User: A serine on a loop of the target, a SWIM zinc finger family protein, lies against two helices of a 74-residue minibinder.

Target: MMQFRLTEASIRNRVGEQSFKRGKRYFQQDAIMSPWIQGNMLKAKCWGSMPQPYHVWVQLGVNDIDSGECSCPVGDGGYCKHVAALLLMWLHKPDSFQEVEPLD

Starting binder: NSPEQQARRLYLLLYNNLEYLKKKYRIKTKEEMYYVIDDIIMDEGAHLKLMRRIMNEHRKEFEAKMKSVGVKGF

Predicted structure:
């Protein structure tokens, strides 16, 4: 099945301009670590200044980003800068994602 | 003026202003404090990896200061 076309514009529309700009900085500074994909689910860790990373995931849909979440204080629903960083990682460095067999 | 010097200066400013940040942003927990600190780091264009290294070097002291100004979650 073809994945929908992810673009920087679609990411920006989902998370808003401020979260997009901050998320791009996380992406550019390699804060997304251990990214993996399972089916159409993206998951990774996102490091900030805190000793533990944030855990972030996104479910890609056929025509849009279906859902997402992050363990950060504003991560419910997947509209935070860390989700933006994960999506930018998928857009620009898809080969960095480890493929994992879908669960039944 | 090096990225290292700028990161260390930002660290000291954060350390010395944790009570101000707590009050300004109505921060209750260390997760909320780190969230605010990360936004400051990104908005100032500081190098995240350098900030992490410096903060790791001073982690106990930094978190003790947060606790001393009433930040919870330890």

What surrounds that serine?

Advisor: Target Ser49 belongs to the loop stretch from Trp47 to Pro51, which meets the binder's second and third helices. The second helix also faces the target's positively charged Arg22, Arg25 and Lys81. All structures and binding effects here are computed, not measured.

User: The starting binder is the first baseline. What happens with aspartate in place of its Tyr35 and glutamate in place of its His47?

Advisor: Tyr35, on the second helix, rests against target Pro73, Val74 and His82 and hydrogen-bonds to Lys81, while His47, in a loop, grazes target Gln29. The pair is predicted to strengthen binding and becomes the baseline. Asp35 still touches target Pro73 and forms a salt bridge with Lys81, while Glu47 stays peripheral. Charge pairing may outweigh the lost aromatic packing, though neither mutation is tested alone.

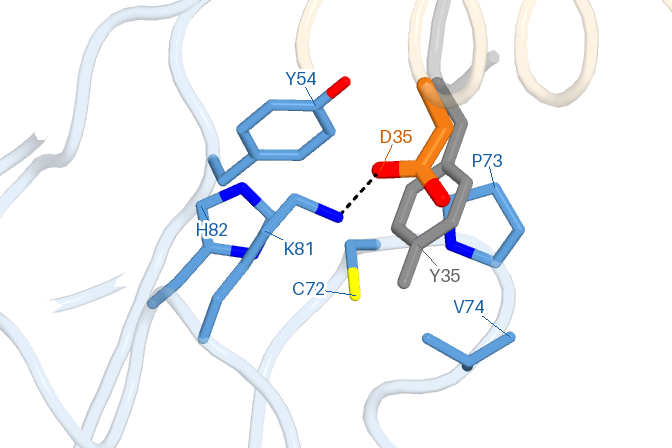
Aspartate (orange) in place of binder Tyr35 (gray), with target residues including Pro73, Val74, Lys81 and His82 in blue. In every panel, a dashed line is a polar contact in that particular model; some don't hold up in repeat predictions, and the text doesn't count them.

User: What about aspartate in place of Tyr34 and isoleucine in place of Glu63?

Advisor: Tyr34, on the second helix, covers target Ser49, Met50 and Pro51; Glu63, on the third, just reaches that proline. The modelled interface deteriorates sharply, so the baseline stands. No reliable bound arrangement emerges, perhaps because a small charged group cannot replace a ring against this largely nonpolar surface.

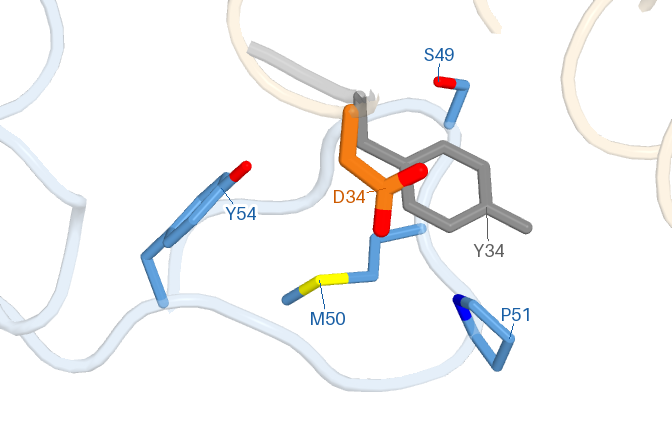
Aspartate in place of Tyr34, overlaid on the baseline pose beside target Ser49, Met50 and Pro51.

User: And threonine in place of Asp38, with glutamine in place of Gly45?

Advisor: Asp38, on the second helix, hydrogen-bonds to the side chain and backbone of target Ser49. Loop residue Gly45 skims target Arg25. This mutant is expected to be a much weaker binder and is dropped. Its placement is uncertain, but threonine probably cannot reproduce the carboxylate's hydrogen bonds.

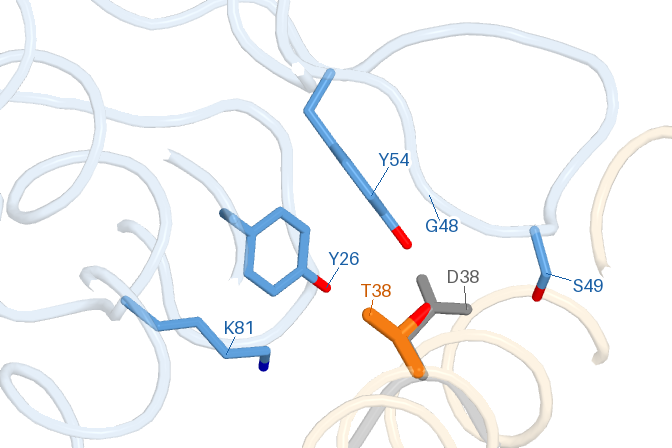
Threonine in place of Asp38, overlaid on the baseline pose near target Tyr26, Gly48 and Ser49.

User: How about tyrosine in place of Asp43 and glutamine in place of Met55?

Advisor: Asp43, on the second helix, pairs with target Arg22, and Met55, on the third, leans on target Ser49. The modelled interaction gets far weaker, and neither mutation is kept. There is no dependable structure to show whether lost charge or altered packing matters more.

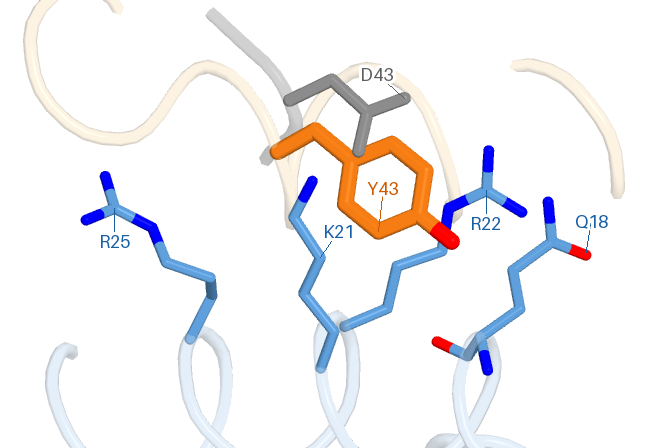
Tyrosine in place of Asp43, overlaid on the baseline pose near target Arg22 and Arg25.

User: What of aspartate in place of Glu31, glutamate in place of Asp43 and lysine in place of Glu47?

Advisor: Glu31, on the second helix, brushes target Met50 and Pro73, Asp43 pairs with target Arg22, and Glu47 grazes target Gln29. The modelled interface improves, making this the baseline. All three new side chains touch the target only lightly, and position 43 loses its salt bridge, although binder Met42 gains contact with target Gln29. These contacts do not readily explain the gain.

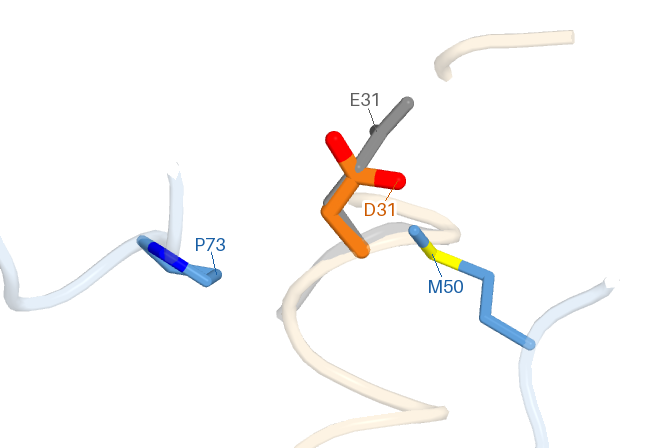
Aspartate in place of Glu31, beside target Met50 and Pro73.

User: And phenylalanine in place of Asp31, with glutamine in place of Asp38?

Advisor: Asp31 lies at the fringe of target Met50, Tyr54 and Pro73, while Asp38 bonds to target Ser49. The mutations are predicted to weaken binding greatly and are discarded. The binder has no settled position, possibly because neutral, longer glutamine fits the serine poorly, or because the new ring crowds its neighbours.

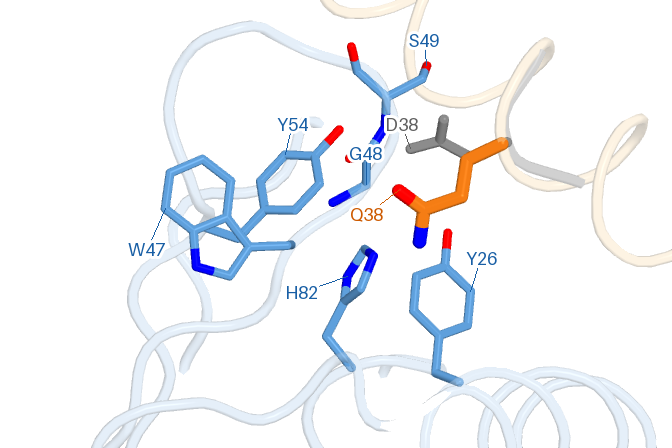
Glutamine in place of Asp38, overlaid on the baseline pose near target Tyr26, Gly48 and Ser49.

User: What comes of threonine in place of Asp35, asparagine in place of Asp39 and histidine in place of Arg52?

Advisor: Both aspartates form salt bridges with target Lys81, and Asp39 also with target Arg22. Arg52, on the third helix, lies against target Trp47 and Ser49. The modelled interaction gets much weaker, so the baseline holds. Thr35 makes only glancing contacts, Asn39 hydrogen-bonds to target Lys81, and His52 bonds to the backbone of target Gly48 and Met50. Since histidine still engages the loop, the lost salt bridges seem the likelier cause.

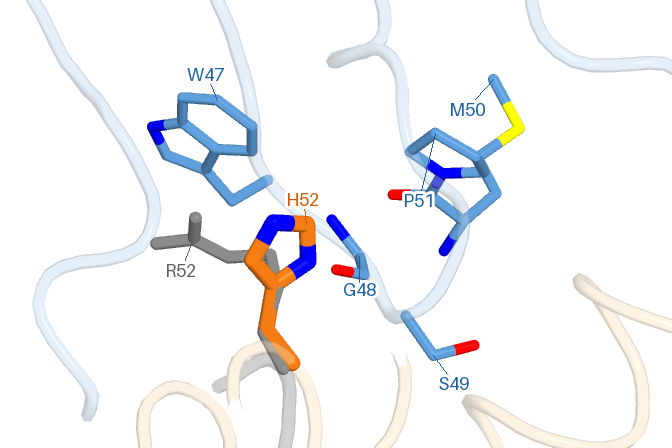
Histidine in place of Arg52, along target Trp47 to Pro51.

User: How about phenylalanine in place of Tyr34 and glutamine in place of Asp35?

Advisor: In this baseline, Tyr34 rests on target Met50 and Asp35 pairs with target Lys81. The mutant is expected to be a far weaker binder and is set aside. It yields no trustworthy complex. Phenylalanine preserves the ring, which casts suspicion on the lost charge, though the missing hydroxyl could matter too.

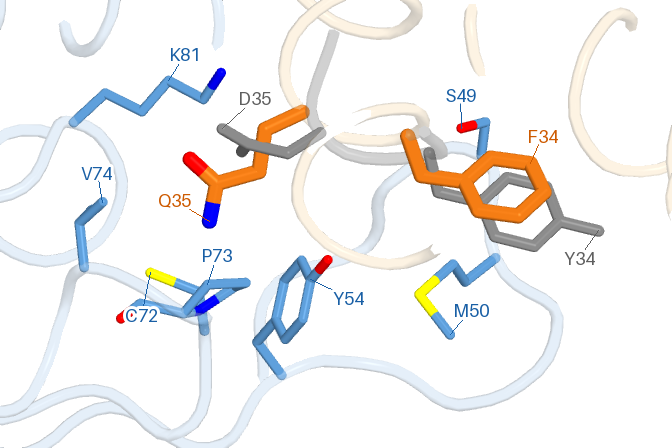
Phenylalanine in place of Tyr34 and glutamine in place of Asp35, near target Met50, Pro73 and Lys81.

User: And aspartate in place of both Glu32 and Glu43?

Advisor: These second-helix glutamates scarcely reach target Pro73 and Arg25, respectively. Shortening both is predicted to strengthen binding, and this mutant becomes the baseline. Asp32 has no lasting target contact, but Asp43 forms a salt bridge with target Arg25. Binder Asp31 and Asp38 gain hydrogen bonds to target Tyr54 and Tyr26, respectively, while binder Asp39 loses its bridge to target Lys81. The shorter acids may let the helix's polar contacts settle more favorably.

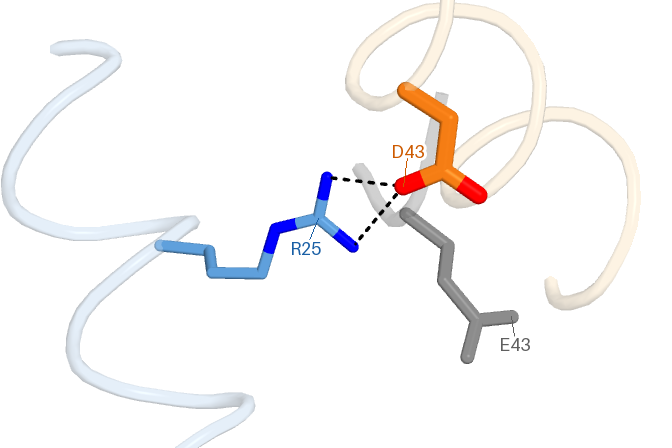
Aspartate in place of Glu43, beside target Arg25.

User: What about methionine in place of Tyr34, phenylalanine in place of Met55 and glutamine in place of Arg59?

Advisor: All three meet the target loop, where third-helix Arg59 bonds to the Ser49 backbone and lies against Pro51. The modelled interface deteriorates greatly, leaving the baseline unchanged. The binder shifts: Met34 touches only target Met50, Phe55 stays on target Ser49, and Gln59 has no stable partner. The hydrogen bonds to both target tyrosines also disappear, suggesting that the hold on the loop helps align the second helix.

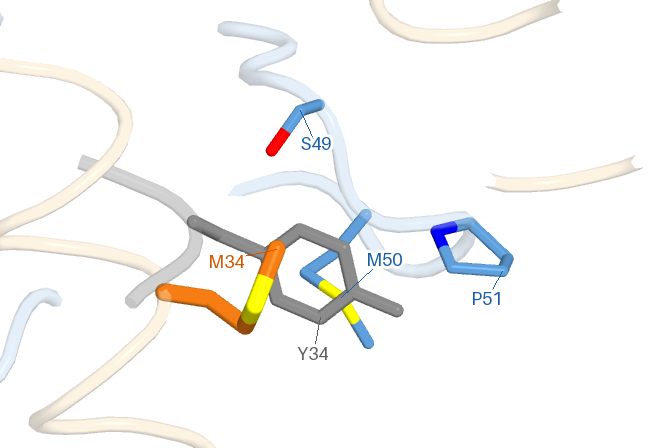
Methionine in place of Tyr34, beside target Ser49, Met50 and Pro51.

User: What does alanine in place of Asp35 do, alongside arginine in place of Asp43?

Advisor: Asp35 now bridges to target Arg22 and Lys81, and Asp43 to target Arg25. The modelled interaction gets far weaker, and the mutant is dropped. Ala35 merely brushes target Tyr54, and Arg43 hardly meets target Arg25. Removing two acids and adding a positive charge probably suits this basic patch poorly.

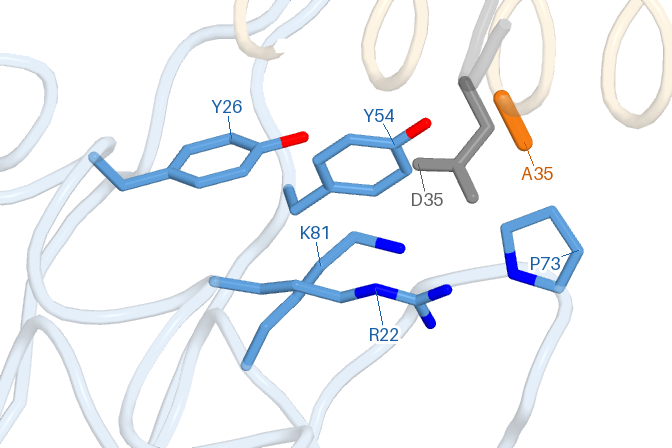
Alanine in place of Asp35, near target Arg22, Tyr54 and Lys81.

User: And tryptophan in place of both Asp38 and Arg59?

Advisor: Both hydrogen-bond to target Ser49, and Asp38 also to target Tyr26. The pair is predicted to weaken binding severely and is not kept. No clear binding mode appears; the bulky rings plausibly disrupt the close polar contacts around the serine.

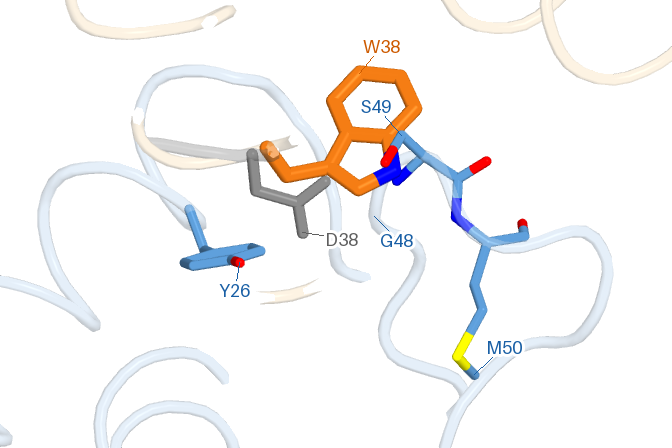
Tryptophan in place of Asp38, overlaid on the baseline pose near target Tyr26 and Ser49.

User: How about proline in place of Asp43 and glycine in place of Leu48?

Advisor: Asp43 pairs with target Arg25. Leu48, on the third helix, nestles against target Tyr26 and Gln29, its backbone bonding to the latter. This mutant is expected to be a much weaker binder, so the baseline stays. It cannot be placed reliably. Besides removing contacts, proline and glycine may destabilize their helices.

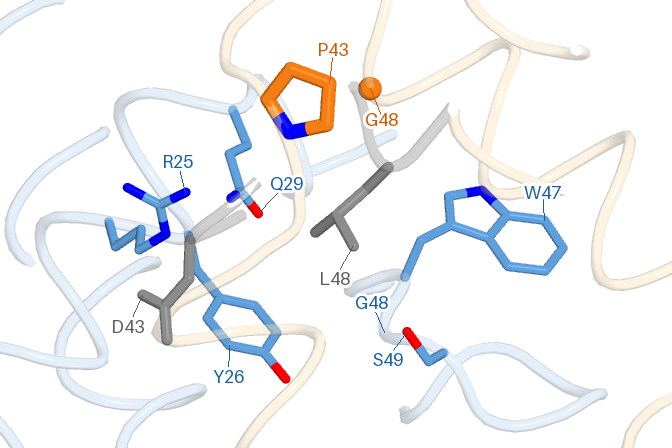
Proline in place of Asp43 and glycine in place of Leu48, near target Arg25, Tyr26 and Gln29.

User: What of histidine in place of both Lys47 and Arg59?

Advisor: Lys47 only skims target Gln29, whereas Arg59 holds target Ser49 and Pro51. The modelled interface deteriorates steeply, and both mutations are discarded. The bound geometry is unresolved, but the starting binder accommodates His47, so losing arginine's reach and charge is the likelier cause.

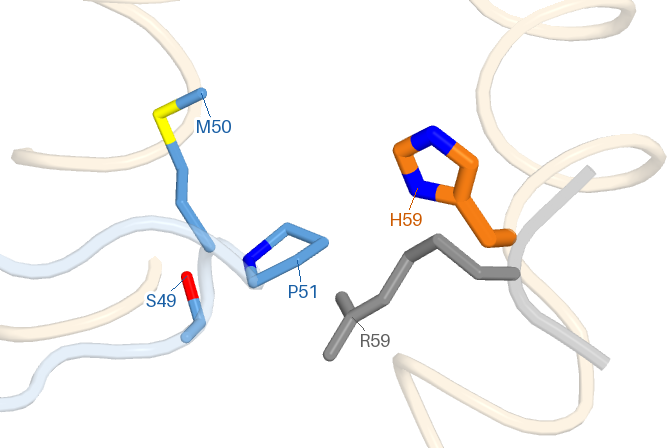
Histidine in place of Arg59, beside target Ser49, Met50 and Pro51.

User: And arginine in place of Asp38, with valine in place of Leu48?

Advisor: Asp38 bonds to target Tyr26 and Ser49, and Leu48 sits against target Tyr26 and Gln29. The modelled interaction gets much weaker, so the baseline holds. No convincing complex forms. Arginine presumably brings excess length and an unsuitable charge, while valine may pack less fully than leucine.

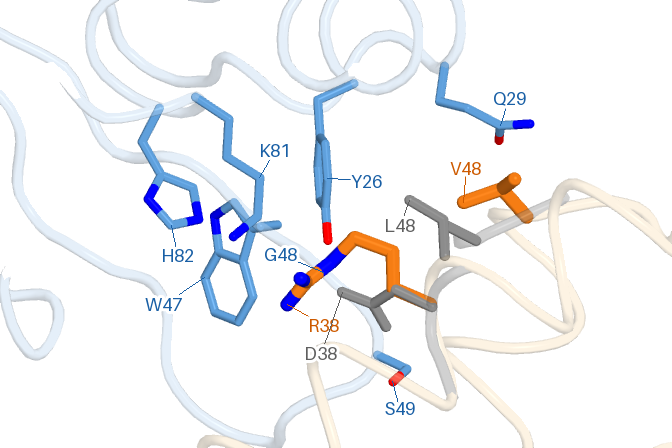
Arginine in place of Asp38 and valine in place of Leu48, overlaid on the baseline pose near target Tyr26, Gln29 and Ser49.

User: What happens with leucine in place of Lys47, lysine in place of Arg59 and valine in place of Glu63?

Advisor: Lys47 and Glu63 lightly touch target Gln29 and Pro51, respectively, while Arg59 bonds to the backbone of target Ser49. The combination is predicted to weaken binding greatly and is dropped. Its docking is uncertain. Positive charge alone may not replace arginine's flat hydrogen-bonding group, though the other mutations could contribute.

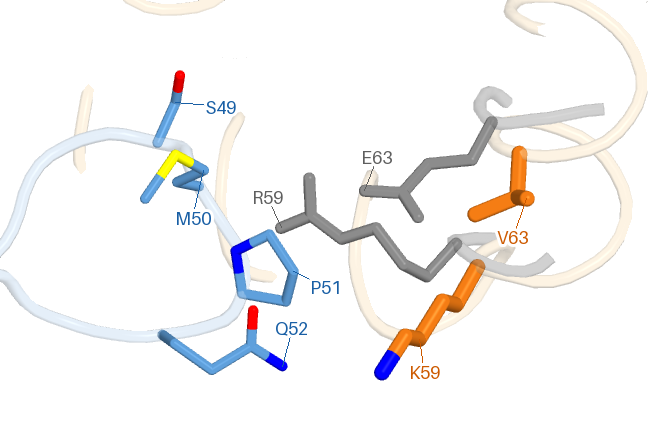
Lysine in place of Arg59 and valine in place of Glu63, overlaid on the baseline pose near target Ser49 and Pro51.

User: Which design comes out best overall?

Advisor: The current baseline, which is expected to be a far stronger binder than the start and has a confidently modelled interface. It carries aspartate in place of Glu31, Glu32 and Tyr35, and lysine in place of His47.

Final binder: NSPEQQARRLYLLLYNNLEYLKKKYRIKTKDDMYDVIDDIIMDEGAKLKLMRRIMNEHRKEFEAKMKSVGVKGF

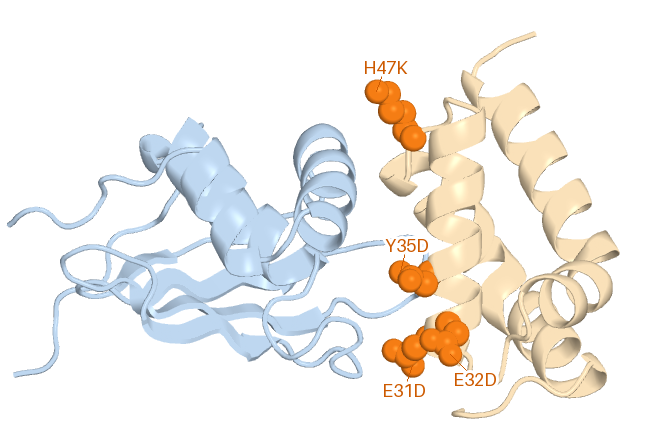
The whole final complex, with the target pale blue, the binder pale orange and side chains that differ from the start as orange spheres.

User: So what does this target want from a binder?

Advisor: The predictions favor short acids along the binder's second helix. Asp35, Asp39 and Asp43 meet the target's Arg22, Arg25 and Lys81 patch, Asp38 hydrogen-bonds to target Tyr26 and Ser49, and Asp31 to target Tyr54.

They also favor enclosing the target's serine loop with an aromatic ring at binder Tyr34 and long side chains at Arg52, Met55 and Arg59. The binder's hydrophobic Met42 and Leu48 cover target Tyr26 and Gln29, while binder position 47 accepts either charge.

Every mutant combines mutations, so individual roles remain inferences. Still, the predictions argue against neutralizing or reversing the acidic face, replacing binder Tyr34, Asp38 or Arg59, shrinking Leu48, or putting proline or glycine into the contact helices.